# Designing a nanobody against a YbaB/EbfC family protein

The target is a YbaB/EbfC family DNA-binding protein from Pseudonocardiaceae.

Target sequence: MQNGTDDHDLGEMRETYERLADGIRKFRDELTDMRVTADSADGLVSATVSGRGELVELHIDPRVFHAPDSRRLAEQIMGTIRFAAGCARQDVFELAKPFLPPDAEIDRTDVDFDPSLHQLDRALGRTR

Starting nanobody, numbered sequentially rather than by an antibody scheme: EVQLVESGGGLVQAGGSLRLSCVASGIGASFDTMAWYRQPPGNERDWVATIGEDFIRRADSVKGRFTVSRDNAKNTLYLQMNSLEPEDTATYYCWDEDAKIWGQGTLVTVSS

All structures and binding effects here are model predictions, and experiments could show something different.

## CDR2 beside the target's Asp39 and Asp91

What does the edit p.Arg57Thr do to the starting nanobody?

Result: The mutant is predicted to bind more weakly, so the starting design remains the baseline. Binder Arg57 lies against target Val36 and Cys87 and forms a salt bridge with Asp91. Threonine is short and uncharged, so it probably cannot fill both roles, though the model gives this mutant no reliable placement.

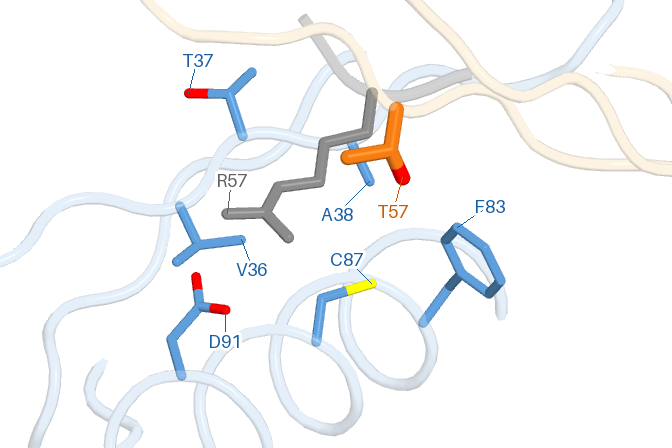
The edit p.Arg57Thr, with the old side chain gray, the new one orange, and target residues including Val36, Cys87 and Asp91 blue. Throughout, dashed lines are the polar contacts of just the one model drawn; the description keeps to bonds found in a majority of the models.

How does p.Arg58Leu affect binding?

Result: This mutant is predicted to bind more tightly and becomes the baseline. Binder Arg58 pairs with target Asp39, whereas Leu58 makes no lasting contact. Nearby, binder Phe55 gains contact with target Ser40. The loop may settle more favorably, but the contacts do not fully explain why giving up a salt bridge helps.

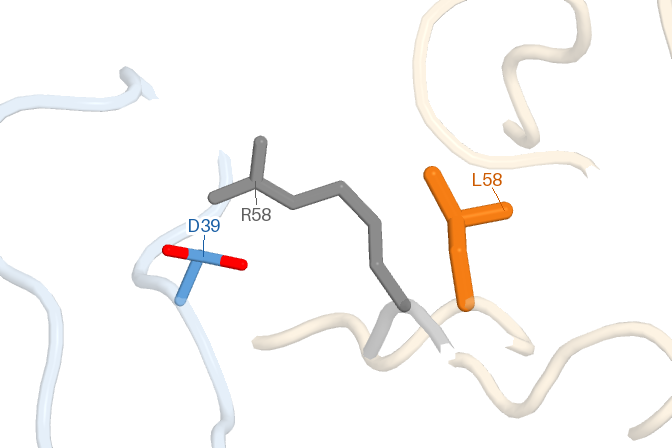
The edit p.Arg58Leu beside target Asp39.

What happens when p.Ile51Leu and p.Arg57Lys come together?

Result: The pair is predicted to bind much more weakly and is dropped. Binder Ile51 only grazes target Phe83, while Arg57 reaches Val36, Cys87 and Asp91. The mutant's position is uncertain. Lysine keeps the charge but lacks arginine's broad, hydrogen-bonding tip, yet either edit could be responsible.

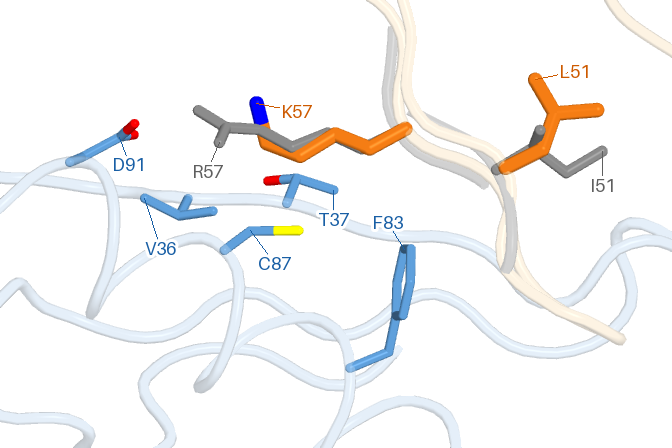
The edits p.Ile51Leu and p.Arg57Lys with target Val36, Phe83, Cys87 and Asp91.

How does the nanobody fare with p.Arg57Glu?

Result: It is predicted to bind much more weakly, and the baseline stands. No dependable complex emerges. Glutamate would put a negative charge where binder Arg57 meets the negative target Asp91, so repulsion is a plausible contributor.

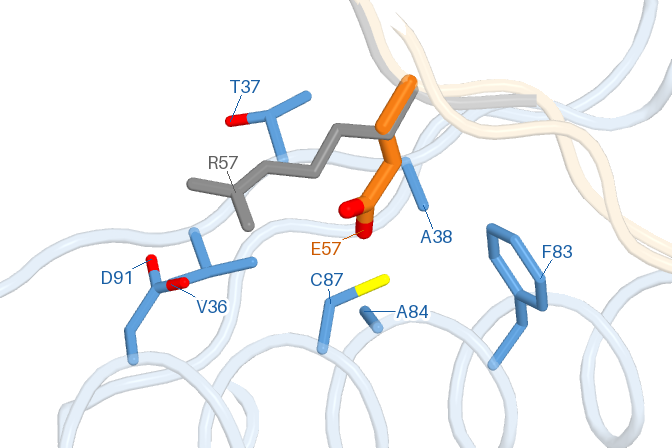
The p.Arg57Glu mutant laid onto the baseline pose, with target Val36, Cys87 and Asp91.

What follows from p.Phe55Trp with p.Arg57Val?

Result: This combination is predicted to bind much more weakly and is set aside. Binder Phe55 rests on target Ser40, Gly79, Thr80 and Phe83, where a larger ring might not fit. Valine, meanwhile, cannot replace the salt bridge to target Asp91. The model cannot place the mutant securely, and the two effects cannot be separated.

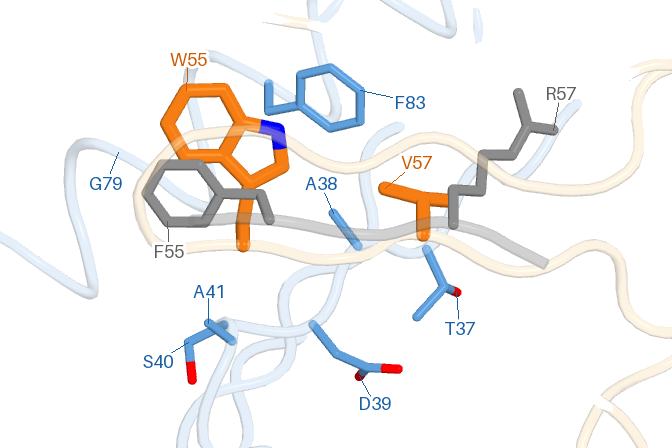
The edits p.Phe55Trp and p.Arg57Val with target Thr37, Ser40, Gly79 and Phe83.

What is the effect of p.Arg57Tyr?

Result: With tyrosine, the nanobody is predicted to bind much more weakly, so Arg57 stays. A ring could in principle cover target Val36 and Cys87, but it offers Asp91 no positive charge. No trustworthy arrangement is found.

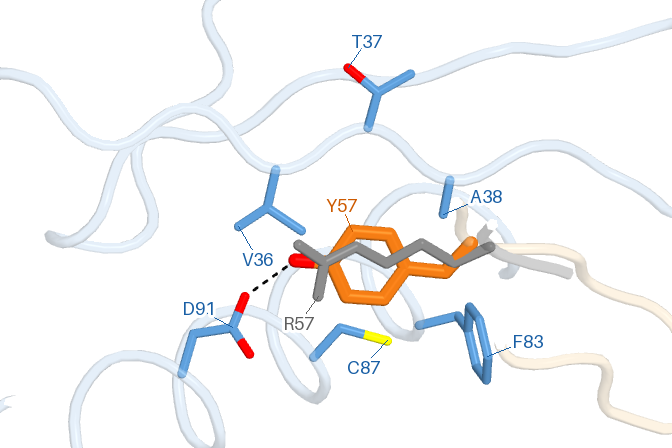
The edit p.Arg57Tyr near target Val36, Cys87 and Asp91.

And what of p.Arg57Asn?

Result: The asparagine mutant is predicted to bind much more weakly and is discarded. Its docking is unresolved. An amide can form hydrogen bonds, but this one is neutral and probably too short to reach target Asp91 as arginine does.

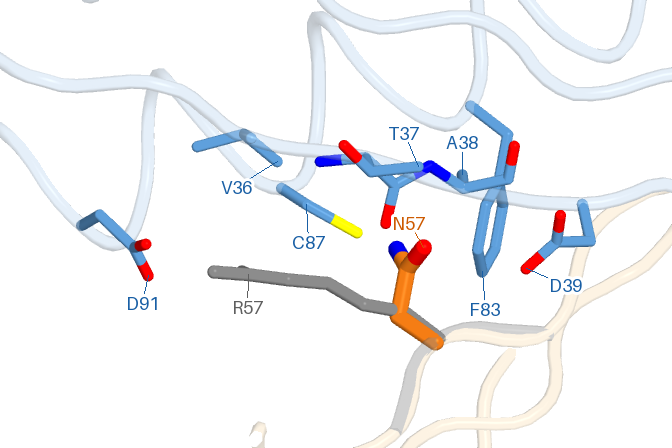
The p.Arg57Asn mutant overlaid on the baseline pose, with target Val36, Cys87 and Asp91.

## CDR2 across the target's strand and helix

How do p.Phe55Tyr and p.Ile56Val act together?

Result: The mutant is predicted to bind more tightly, and both edits join Leu58 in the baseline. Binder Tyr55 keeps phenylalanine's contacts with target Ser40, Gly79, Thr80 and Phe83. Binder Val56 preserves the backbone hydrogen bond to target Asp39 and now also leans on that residue. Both edits conserve features that seem to suit this surface, an aromatic ring and a strand-favoring branched side chain, but neither can take the credit alone.

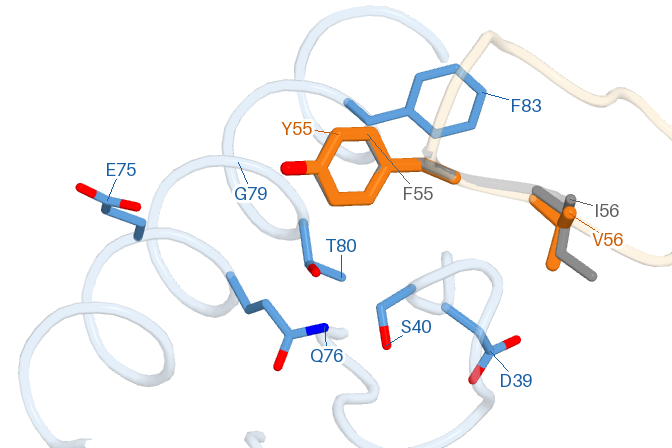
The edits p.Phe55Tyr and p.Ile56Val with target Asp39, Ser40, Gly79, Thr80 and Phe83.

What comes of p.Gly52Pro with p.Tyr55Asn?

Result: This pair is predicted to bind much more weakly, and neither edit is kept. Binder Pro52 presses on target Phe83, which glycine only brushes, and binder Thr50 and Arg57 gain contact there too. Asn55 still touches Phe83 and hydrogen bonds to target Thr80 and the Asp39 backbone. However, the ring's packing on Ser40, Gly79 and Thr80 disappears, as does that of binder Val56 on Asp39. New polar bonds may not repay the lost surface, and proline may also strain the loop.

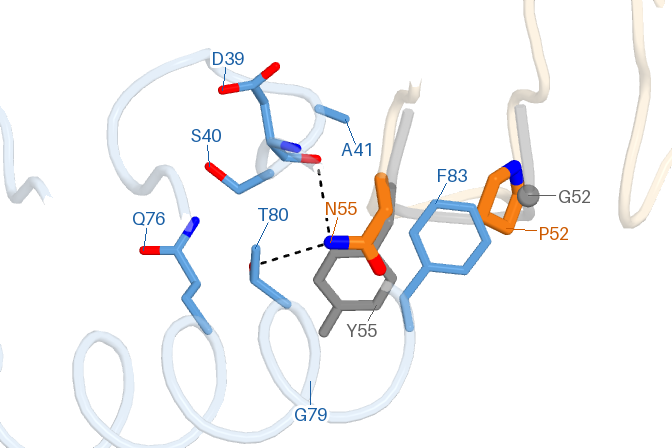
The edits p.Gly52Pro and p.Tyr55Asn with target Asp39, Thr80 and Phe83.

What do p.Arg57Asn and the CDR3 edit p.Glu97Ser do?

Result: The nanobody is predicted to bind much more weakly, leaving the baseline unchanged. Binder Glu97 hardly meets target Gln90, and the mutant has no well-defined placement. Losing the contacts of Arg57 could suffice, since p.Arg57Asn alone is similarly costly on the previous baseline.

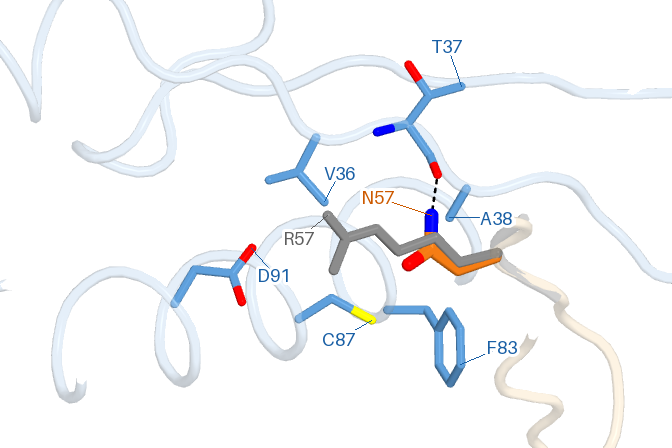
The edit p.Arg57Asn near target Val36, Cys87 and Asp91.

How does p.Arg57Met compare with the baseline?

Result: This mutant is predicted to bind much more weakly and is not retained. Methionine resembles the long nonpolar stem that arginine lays on target Val36 and Cys87, but has no charge for Asp91. The model settles on no clear complex, suggesting that length alone is insufficient.

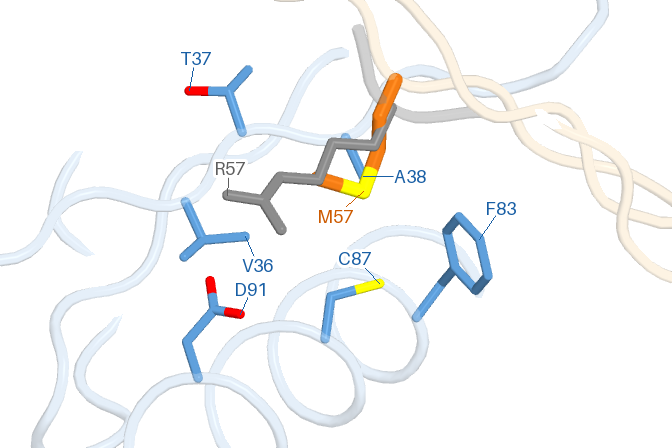
The edit p.Arg57Met with target Val36, Cys87 and Asp91.

What does p.Arg57Phe bring?

Result: Carrying phenylalanine, the nanobody is predicted to bind much more weakly, so arginine remains. The new contacts cannot be read reliably. A nonpolar ring would presumably leave target Asp91 without the partner it has in binder Arg57.

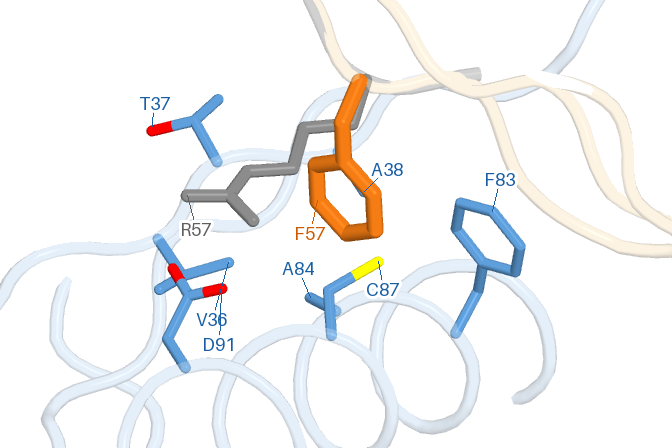
The p.Arg57Phe mutant laid onto the baseline pose, with target Val36, Phe83, Cys87 and Asp91.

## Around the target's Phe83

What happens with p.Gly52Lys?

Result: The mutant is predicted to bind more tightly, and Lys52 enters the baseline. Where binder Gly52 scarcely reaches target Phe83, lysine lies against it, and binder Val56 gains contact with target Ala41. No salt bridge appears, so the benefit may come from lysine's flexible hydrocarbon stem covering the ring.

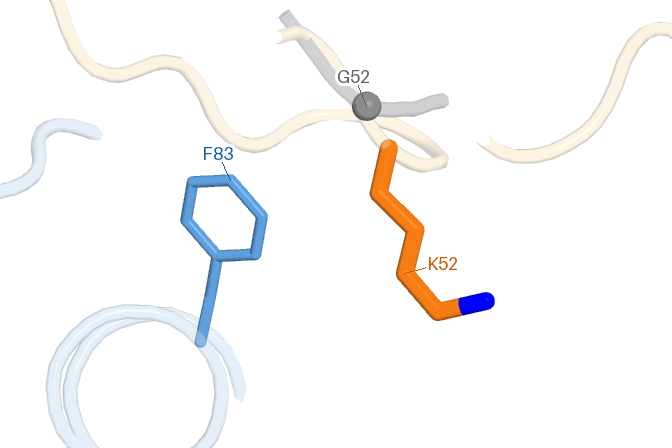
The edit p.Gly52Lys beside target Phe83.

How does the nanobody respond to p.Tyr55Ser?

Result: It is predicted to bind more weakly, and Tyr55 stays. Tyrosine spans Gly79, Thr80 and Phe83 on the target helix, while serine touches only Phe83. Because Gly79 has no side chain, it probably leaves a shallow space that a ring fills and serine cannot.

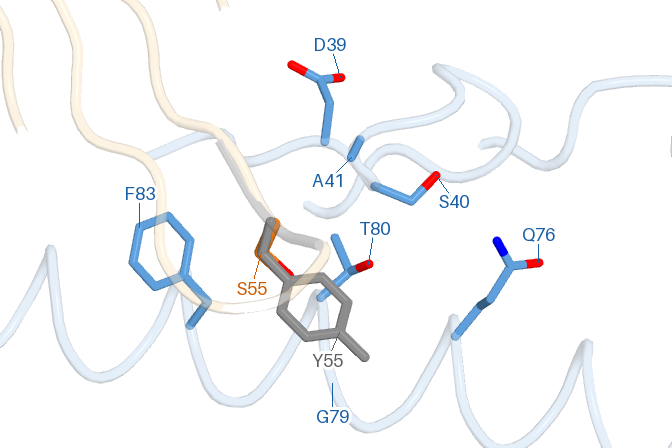
The edit p.Tyr55Ser with target Gly79, Thr80 and Phe83.

What is the effect of p.Lys52Pro with p.Tyr55Phe?

Result: The double mutant is predicted to bind more weakly and is dropped. Binder Pro52 still meets target Phe83, and Phe55 covers the same helix residues as tyrosine. Binder Arg57 gains contact with Phe83, but Val56 loses target Ala41. Proline's rigidity or the missing tyrosine hydroxyl could matter, and this pair does not distinguish them.

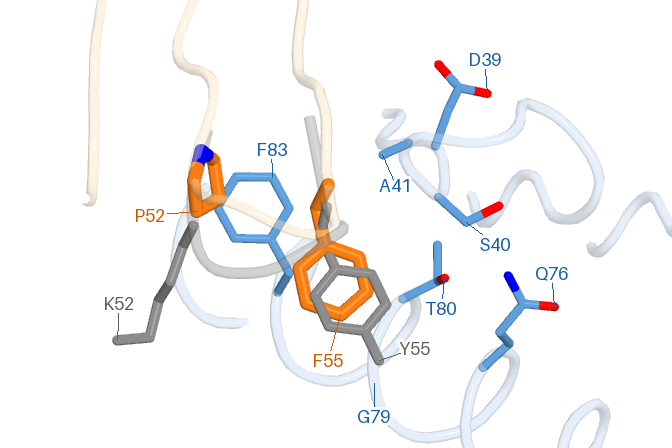
The edits p.Lys52Pro and p.Tyr55Phe with target Ala41, Gly79, Thr80 and Phe83.

What does p.Arg57Asn do now that Lys52 is present?

Result: Again the mutant is predicted to bind much more weakly, and the baseline holds. This time the contacts can be read. Binder Asn57 hydrogen bonds to the backbone of target Thr37 and touches Phe83 and Cys87, but loses Val36 and the Asp91 salt bridge. The new contacts apparently do not make up for arginine's reach and charge.

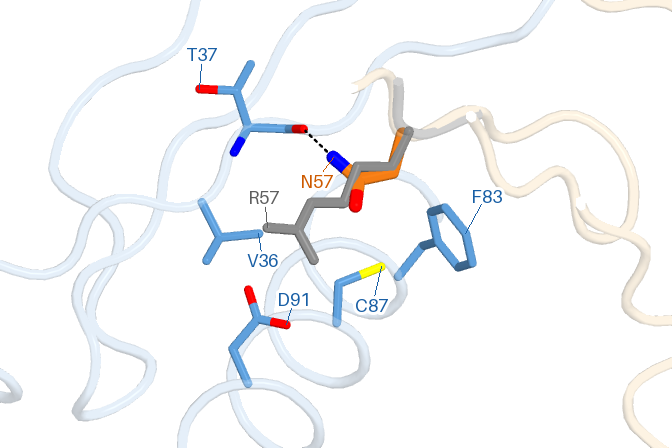
The edit p.Arg57Asn with target Val36, Thr37, Phe83, Cys87 and Asp91.

How do p.Thr50Val and p.Arg57Tyr fare together?

Result: This mutant is predicted to bind more weakly, so neither edit is adopted. Binder Tyr57 lies across target Val36, Thr37, Phe83, Cys87 and Asp91, with a hydrogen bond to Asp91. Binder Val50 largely loses threonine's contact with Phe83. A neutral hydrogen bond may be a poor substitute for the salt bridge. The loss is milder than with p.Arg57Tyr alone, but the baseline also differs, so Val50 cannot be credited.

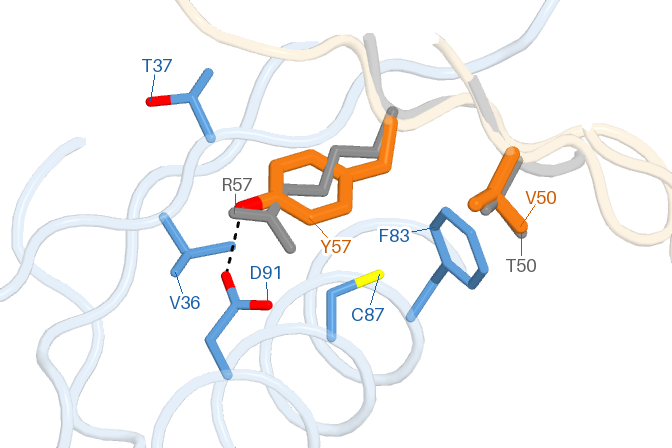
The edits p.Thr50Val and p.Arg57Tyr with target Val36, Thr37, Phe83, Cys87 and Asp91.

## The CDR2 turn and CDR1

What follows from p.Thr50Ser with p.Asp54Glu?

Result: The pair is predicted to bind about as tightly as the baseline, which is kept. Binder Ser50 only skims target Phe83, where threonine makes fuller contact. Binder Glu54 retains aspartate's hydrogen bond with target Ala41. That bond joins two backbones, which may explain why a longer side chain is tolerated.

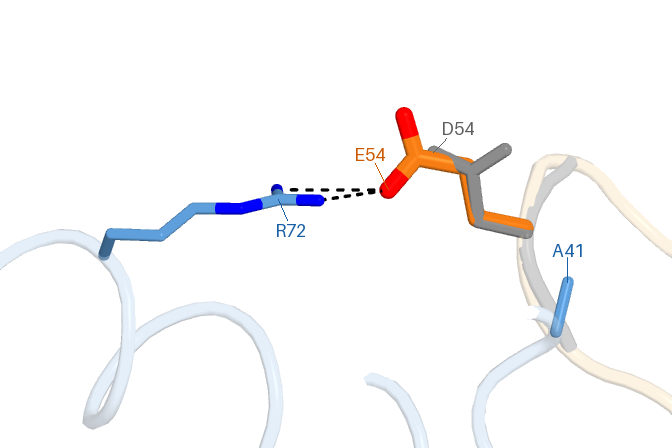
The edit p.Asp54Glu with target Ala41 and Arg72.

What does p.Phe31Val do in CDR1?

Result: Predicted binding is essentially unchanged, and the edit is not carried forward. Neither phenylalanine nor valine at binder position 31 stays in contact with the target, which fits the lack of effect.

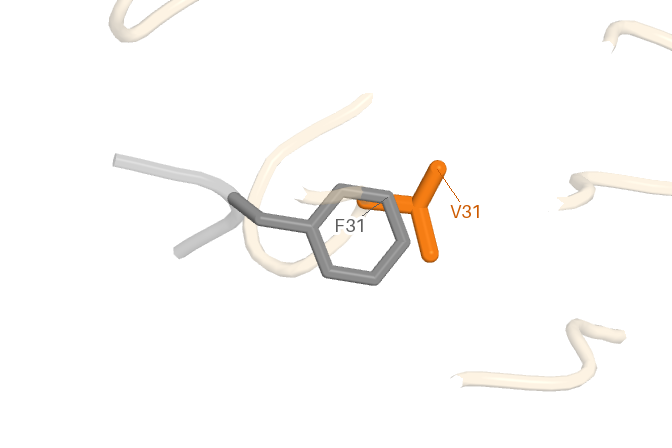
The edit p.Phe31Val, with no target residue close enough to be drawn.

## The whole interface

The best design carries p.Gly52Lys, p.Phe55Tyr, p.Ile56Val and p.Arg58Leu. It is predicted to bind much more tightly than the starting nanobody, with moderate confidence in the modelled interface.

Final sequence: EVQLVESGGGLVQAGGSLRLSCVASGIGASFDTMAWYRQPPGNERDWVATIKEDYVRLADSVKGRFTVSRDNAKNTLYLQMNSLEPEDTATYYCWDEDAKIWGQGTLVTVSS

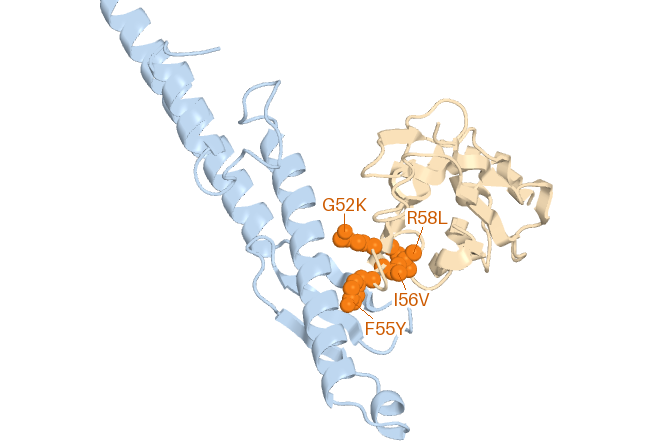
The final complex, with the target pale blue, the binder pale orange and side chains that differ from the start as orange spheres.

The predictions favor a CDR2 that pairs with the target's strand while covering the neighboring helix. Binder positions 54 and 56 supply backbone hydrogen bonds to target Ala41 and Asp39. Aspartate or glutamate appears acceptable at 54, and a branched nonpolar residue such as valine at 56.

Among binder side chains, the clearest preference is for Arg57, with its stem on target Val36 and Cys87 and its charge at Asp91. Position 55 favors a ring over target Gly79, Thr80 and Phe83, best seen as tyrosine alongside Val56. Binder Lys52 and Thr50 add cover on Phe83, and leucine is preferred to arginine at 58 despite the lost salt bridge.

The predictions argue against replacing Arg57 or putting a small polar residue at 55. Proline at 52 and tryptophan at 55 also call for caution, although each appears only alongside another edit. Extra contacts elsewhere do not make up for losing the arginine or the ring in any mutant modelled here.